Student: What is the starting design, and how does it sit on its target, a thioredoxin-like fold domain-containing protein from Chloroflexota?

The target sequence is: MNLIKVLGTGCPTCQRLLNDVKSLVENNNWNAEVEYITEIANIMSYGIMSTPALVVDEKVLFVGYPGASKVAKLLKNVLPAR

The binder, a 79-residue minibinder, starts as: SFERALKGYSRYNQRRFRDYLEPVVNLVIRRRRQGESIEQTLARIRNFLSTRKGKERRRILAAFDAAADLIRRRVLAAQ

Predicted starting complex, target first:
Amino acid sequence: MNLIKVLGTGCPTCQRLLNDVKSLVENNNWNAEVEYITEIANIMSYGIMSTPALVVDEKVLFVGYPGASKVAKLLKNVLPAR
Amino acid sequence: SFERALKGYSRYNQRRFRDYLEPVVNLVIRRRRQGESIEQTLARIRNFLSTRKGKERRRILAAFDAAADLIRRRVLAAQ
């Protein structure tokens, strides 16, 4: 099971990323959990000083919202097909 | 000392400050290896911390500013 962490401060762009990720997990039937992380110390522990960001299994996938299409492509590249 | 710098804050703020110290030091060390000055990275971190609102913003920035010399010393001792 993969753990997907959306790092955000509650901004509209952060919420957009969270919603995109949740929809992708559901629509692709991935065996993954989605967690929304807002604690600044936790965010900074990944070396991140900007939100939103996406972390998959403790590895930073991207920082900054790249648009829904790119989010889908990047997640599909790192999550198992099923 | 670090503990003396914290004693002027509430227990809630002391905990939040301790939670931030190691991530801040590690981030400054990482950016320094990439060629950023300590002061440039501290400024970027402060700007990121200022995205909080209200009393939380004031408290976290005050704690960051109070610990700035400790952060600098920790970074220099690590290199």

Tutor: Every structure and binding effect here is computed, not measured. On the binder's second helix, Tyr20, Pro23, Val24 and Leu27 lie along the target's Ala41, Met44, Gly47 and Met49. From the third helix, Phe48 reaches a largely nonpolar patch formed by target Ile40, Ile43 and Met44 in a helix and Met49, Ser50 and Thr51 in a loop. Around it, binder Arg44 meets Met49, Ile45 meets Met44, and both Leu49 and the loop residue Arg52 meet Ile40.

Student: The first round combines L27N and F48T, replacing the leucine against target Gly47 and Met49 and the phenylalanine in that patch. Is the variant tighter or looser than the start?

Tutor: Looser, by prediction, so the start remains the current lead. No reliable pose emerges. Small polar side chains probably cover this nonpolar surface poorly, though the two effects cannot be separated.

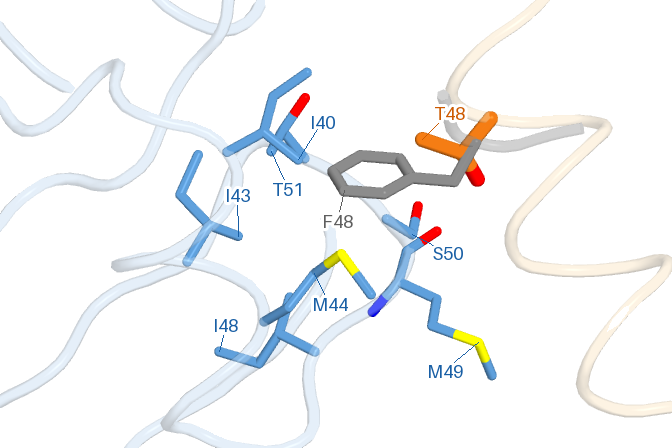
F48T is laid onto the earlier pose near target Ile40, Met44 and Met49, with the old side chain gray, the new one orange and target residues blue. Here and below, any dashes link polar atoms that lie close in one sampled model; only those that persist from model to model count as bonds in the text.

Student: Binder Tyr20 rests on target Ala41, and Ile60, on the fourth helix, grazes Ile40. How do Y20L and I60H together affect affinity?

Tutor: Predicted affinity increases, and this becomes the current lead. Leu20 touches both Ile40 and Ala41, while His60 settles against Ile40. Fuller coverage of that nonpolar side chain may be the reason, but neither mutation can take the credit alone.

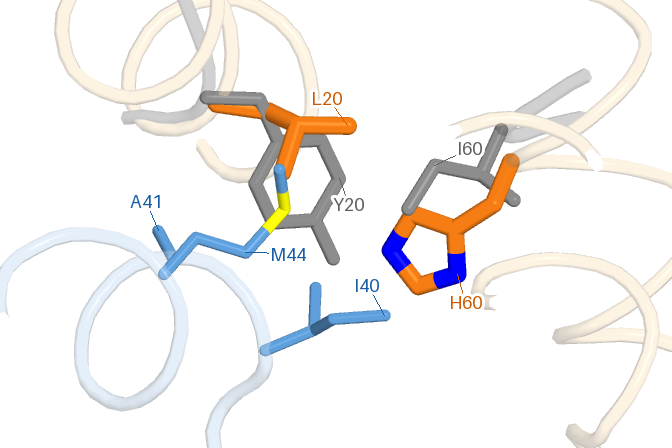
Y20L and I60H are shown with target Ile40, Ala41 and Met44.

Student: Binder Leu49 also leans on target Ile40. How does binding shift, if at all, with L49F?

Tutor: It shifts downward in the model, so Leu49 stays. Phe49 keeps Ile40 and also reaches Met44, so the contacts alone do not explain the loss.

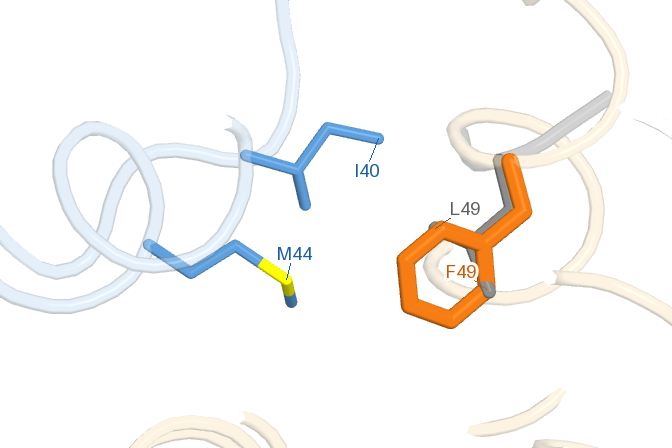
L49F is shown with target Ile40 and Met44.

Student: F48W enlarges the binder's ring between the target's Ile40 helix and Met49 loop. True or false: it binds less well than the current lead.

Tutor: True, it is predicted to bind far less well, and Phe48 stays. The variant cannot be placed with confidence. Tryptophan is still aromatic, which suggests that size and shape matter at this site.

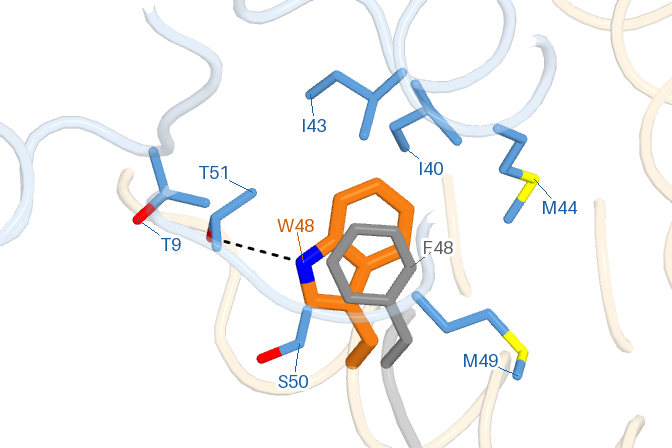
F48W is shown among target Ile40, Ile43, Met44, Met49 and Thr51.

Student: Binder Val24 sits against target Met44. Is V24S tighter or looser?

Tutor: Tighter, as computed, and it is carried forward. Ser24 only brushes Met44, but binder Leu20 and Leu27 now both contact it. A smaller residue may let these neighbours close around the methionine.

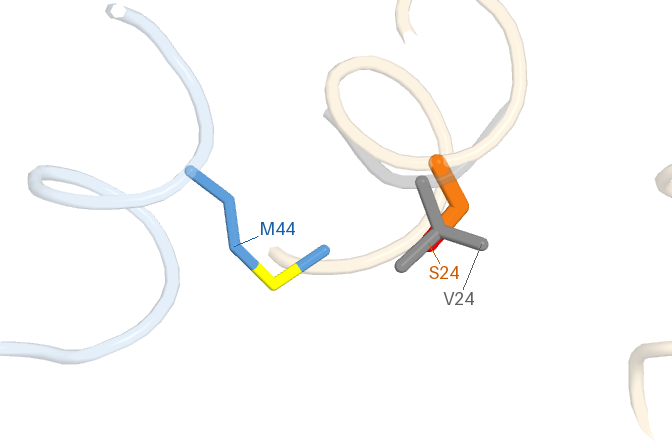
V24S is shown beside target Met44.

Student: Binder Leu20 now touches target Ala41 and Met44, and Pro23 touches Met44 and Ser45. What do L20F and P23A together do to affinity?

Tutor: Predicted affinity falls sharply, and the pair is dropped. There is no dependable pose to inspect. A ring at position 20 might crowd the target helix, but this round cannot assign the blame.

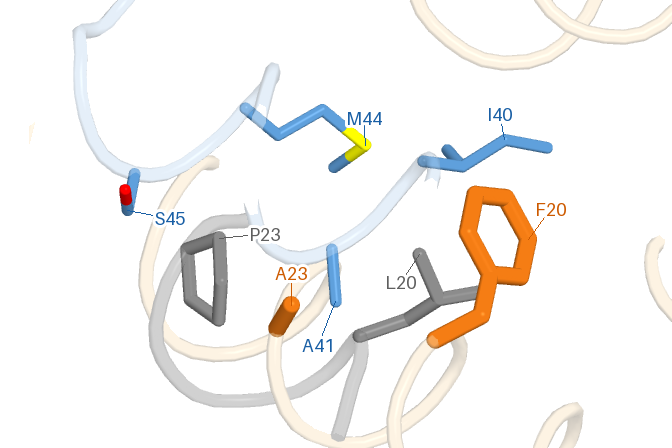
L20F and P23A are shown with target Ile40, Ala41, Met44 and Ser45.

Student: Binder Leu27 lies across target Met44, Gly47 and Met49. Does binding shift with L27M?

Tutor: Not appreciably in the prediction, so Leu27 stays. Met27 keeps the same partners, although binder Leu20 loses Met44. A flexible nonpolar side chain of similar size seems to serve about equally well.

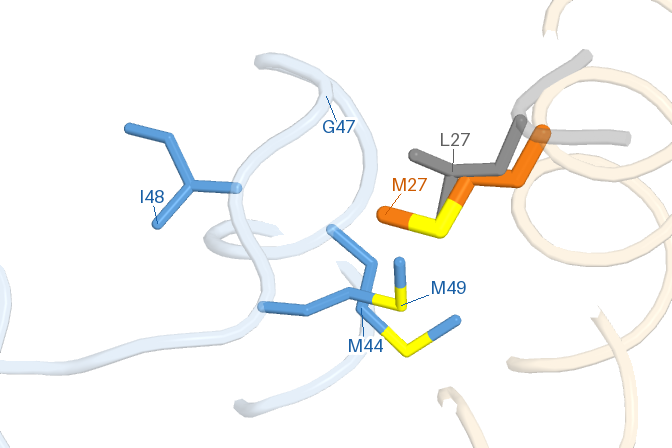
L27M is shown with target Met44, Gly47 and Met49.

Student: Binder Ile45 contacts target Met44 and Met49. True or false: I45V weakens binding.

Tutor: False; it is expected to bind about as well, and the current lead keeps Ile45. Val45 reaches both methionines, while binder Leu20 again loses Met44. The site apparently tolerates a slightly shorter branched side chain.

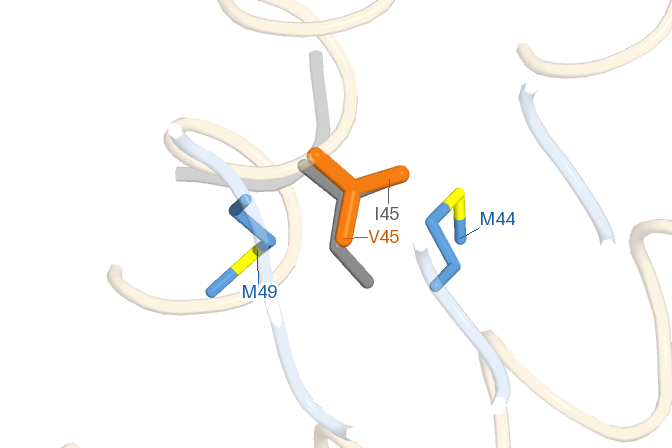
I45V is shown with target Met44 and Met49.

Student: What about P23A alone, replacing the proline against target Met44 and Ser45? Tighter or looser?

Tutor: Tighter, the model says, making this the current lead. Ala23 touches Ala41 and Met44, while binder Leu20 gives up Ala41. Alanine is compact and has the backbone NH that proline lacks, so it may suit a closely packed helix better. This also points to L20F as the likely trouble in the earlier pair.

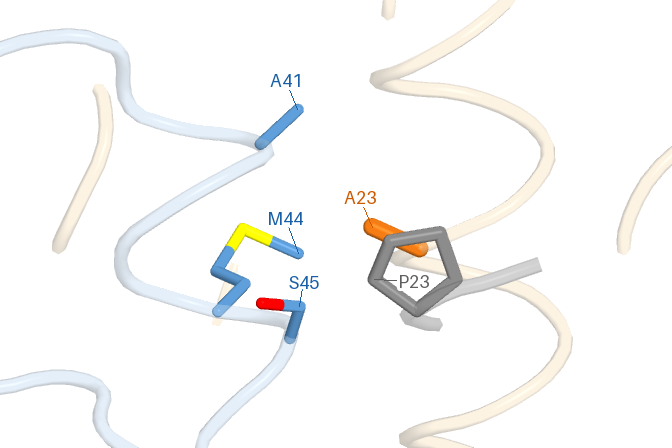
P23A is shown with target Ala41, Met44 and Ser45.

Student: Binder Arg16 lies against target Glu39 and forms a salt bridge with it. What is the effect of R16Y on affinity?

Tutor: Computed affinity decreases, so Arg16 stays. Tyr16 touches Glu39 and Ala41 and hydrogen-bonds to the backbone of Ile40 and Ala41. Among other adjustments, binder Tyr12 gains a hydrogen bond to Glu39, while Arg52 loses one to the backbone of target Thr38. The gains perhaps fail to repay the lost charge pair.

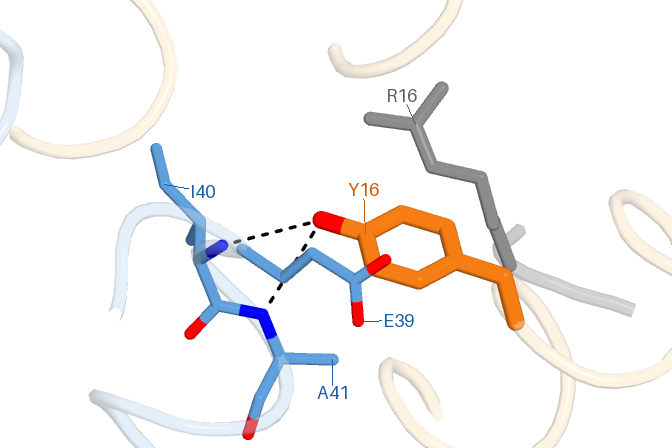
R16Y is shown with target Glu39, Ile40 and Ala41.

Student: Binder Asp19 hardly reaches target Ala41, while Ala23 sits on Ala41 and Met44. Which way, if either, does binding move with D19F plus A23F?

Tutor: Steeply downward, by prediction, and neither is kept. The binding arrangement is uncertain. A ring in place of Ala23 could hold the helices apart, though D19F may contribute too.

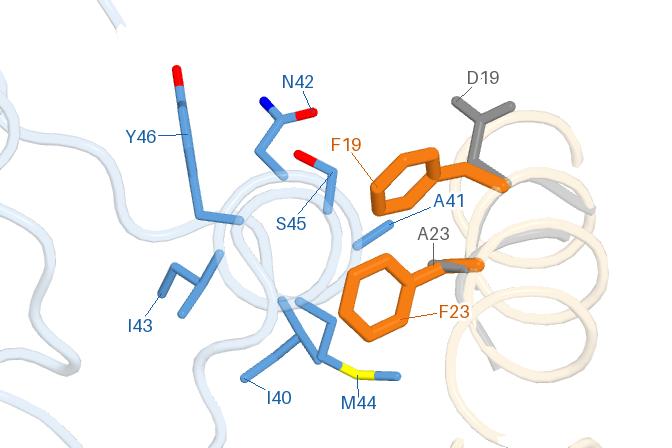
A23F and D19F are laid onto the earlier pose beside the target stretch from Ile40 to Tyr46.

Student: A23I changes only that alanine facing target Ala41 and Met44. True or false: it binds less well than the current lead.

Tutor: True, and the predicted loss is large, so Ala23 stays. Ile23 touches Met44 and Ser45, as proline does, and binder Leu27 loses target Gly47. Extra bulk probably prevents the close approach that alanine allows.

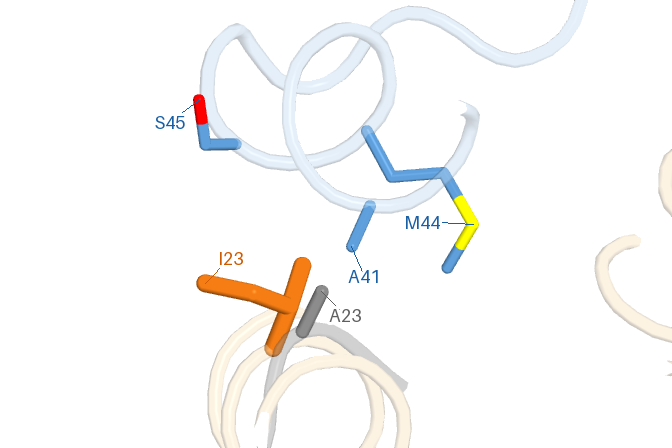
A23I is shown with target Ala41, Met44 and Ser45.

Student: Back to binder Ile45, against target Met44 and Met49. Is I45F tighter or looser?

Tutor: Far looser in the prediction, so it is set aside. No trustworthy pose is available, but since valine is tolerated, a plausible reading is that the ring needs more room than the site offers.

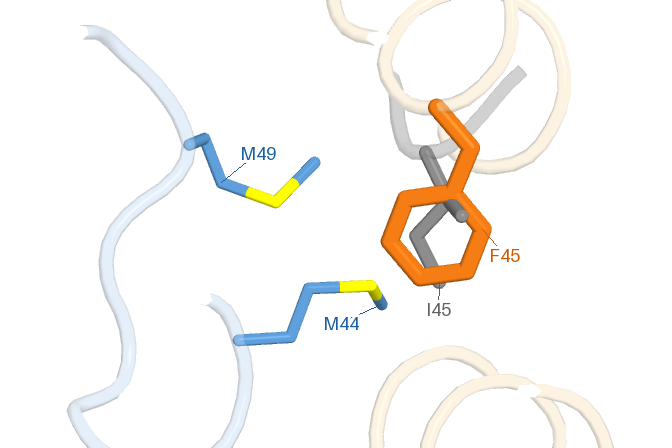
I45F is shown with target Met44 and Met49.

Student: Binder Gln40 has no lasting target contact, while Arg52 touches target Ile40 and hydrogen-bonds to the Thr38 backbone. How do Q40A and R52L affect affinity?

Tutor: Modelled affinity increases, and both join the current lead. Ala40 likewise has no stable partner. Leu52 gives up the hydrogen bond and rests on target Thr9 and Ile40, while binder Leu49 loses Ile40. Nonpolar packing by the loop may help, as may alanine's preference for helices; the two are not tested separately.

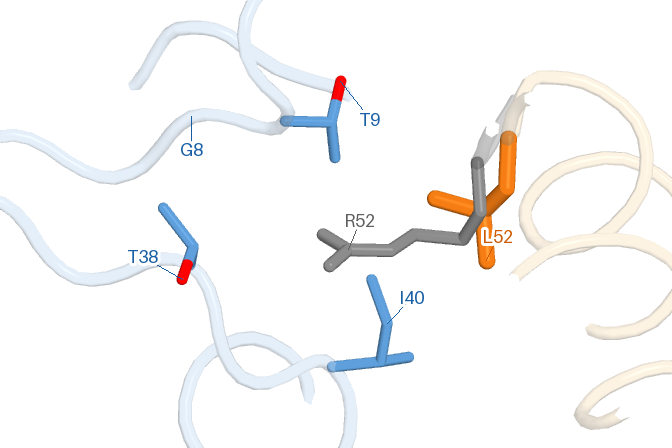
R52L is shown with target Thr9, Thr38 and Ile40.

Student: Binder Arg31 skims target Met49, and Ile45 contacts Met44 and Met49. How does binding shift, if at all, with R31F and I45Y?

Tutor: It is predicted to drop a long way, and the current lead stands. Phe31 meets Met49, but Tyr45 keeps only Met44. Binder Phe48 loses Ile43 and Met44, and Leu20 moves from Met44 to Ile40 and Ala41. A ring at 45 disturbing the central packing would agree with I45F, although R31F is not ruled out.

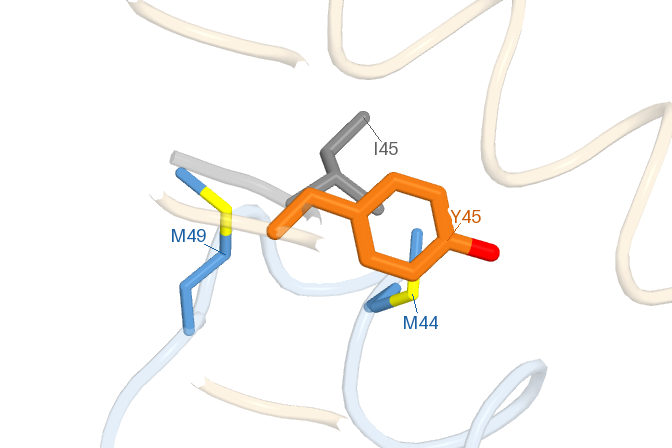
I45Y is shown with target Met44 and Met49.

Student: Binder Phe48 still spans the patch from target Ile40 to Thr51. True or false: F48K weakens binding.

Tutor: True, predicted binding is much weaker, and Phe48 stays. Lys48 hydrogen-bonds to Thr51 but loses the ring's broad packing. Binder His60 also loses Ile40, although Leu49 regains it and Arg30 reaches Gly47. A charged, flexible chain is probably a poor substitute on so nonpolar a surface.

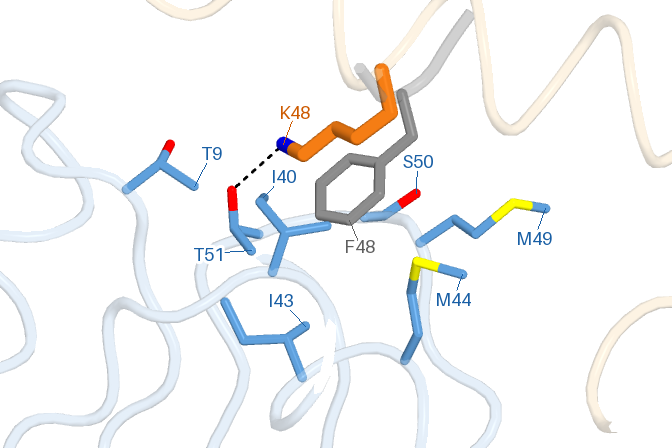
F48K is shown among target Ile40, Ile43, Met44, Met49 and Thr51.

Student: D19R reverses the charge of the binder aspartate that just grazes target Ala41. Tighter or looser?

Tutor: Neither; predicted affinity roughly matches the current lead, which keeps Asp19. Arg19 forms a salt bridge with target Glu39, while binder Arg16 loses its own. One bridge seems simply to replace the other.

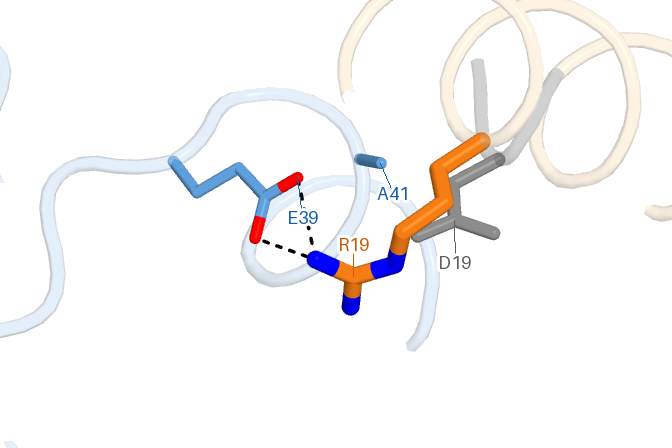
D19R is shown with target Glu39 and Ala41.

Student: Which design ranks best overall?

Tutor: The one carrying Y20L, P23A, V24S, Q40A, R52L and I60H. It is predicted to bind far better than the start, with a confidently modelled interface.

Its sequence is: SFERALKGYSRYNQRRFRDLLEASVNLVIRRRRQGESIEATLARIRNFLSTLKGKERRRHLAAFDAAADLIRRRVLAAQ

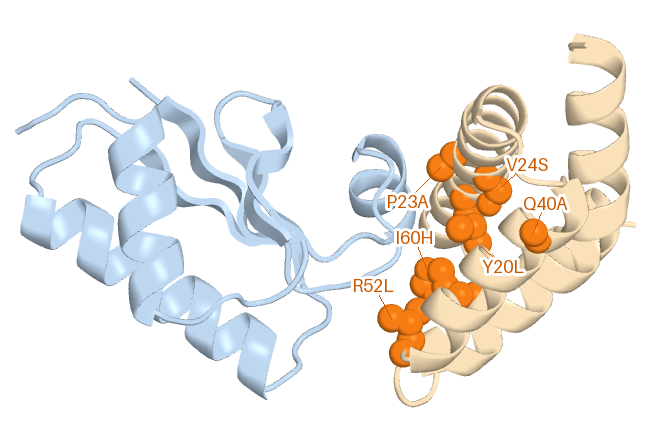
The whole final complex shows the target in pale blue and the binder in pale orange, with side chains that differ from the start as orange spheres.

Student: So what does this target want from a binder?

Tutor: The predictions favor closely fitted nonpolar cover over its Ile40, Met44 and Met49. Binder Phe48 is central, flanked by isoleucine or valine at 45 and leucine or methionine at 27. Small residues, alanine at 23 and serine at 24, are favored opposite Met44, which Leu20 also contacts. Leu52 and His60 cover Ile40, though they and Leu20 are supported only by paired mutations. At the edge, an arginine is favored for pairing with target Glu39, from position 16 or about equally from 19.

The predictions argue against lysine or tryptophan at 48, rings at 45 or 49, bulk at 23 and tyrosine at 16, and probably against phenylalanine at 20 or small polar residues replacing Leu27 and Phe48 together. Fit appears to matter more here than larger side chains or added contacts.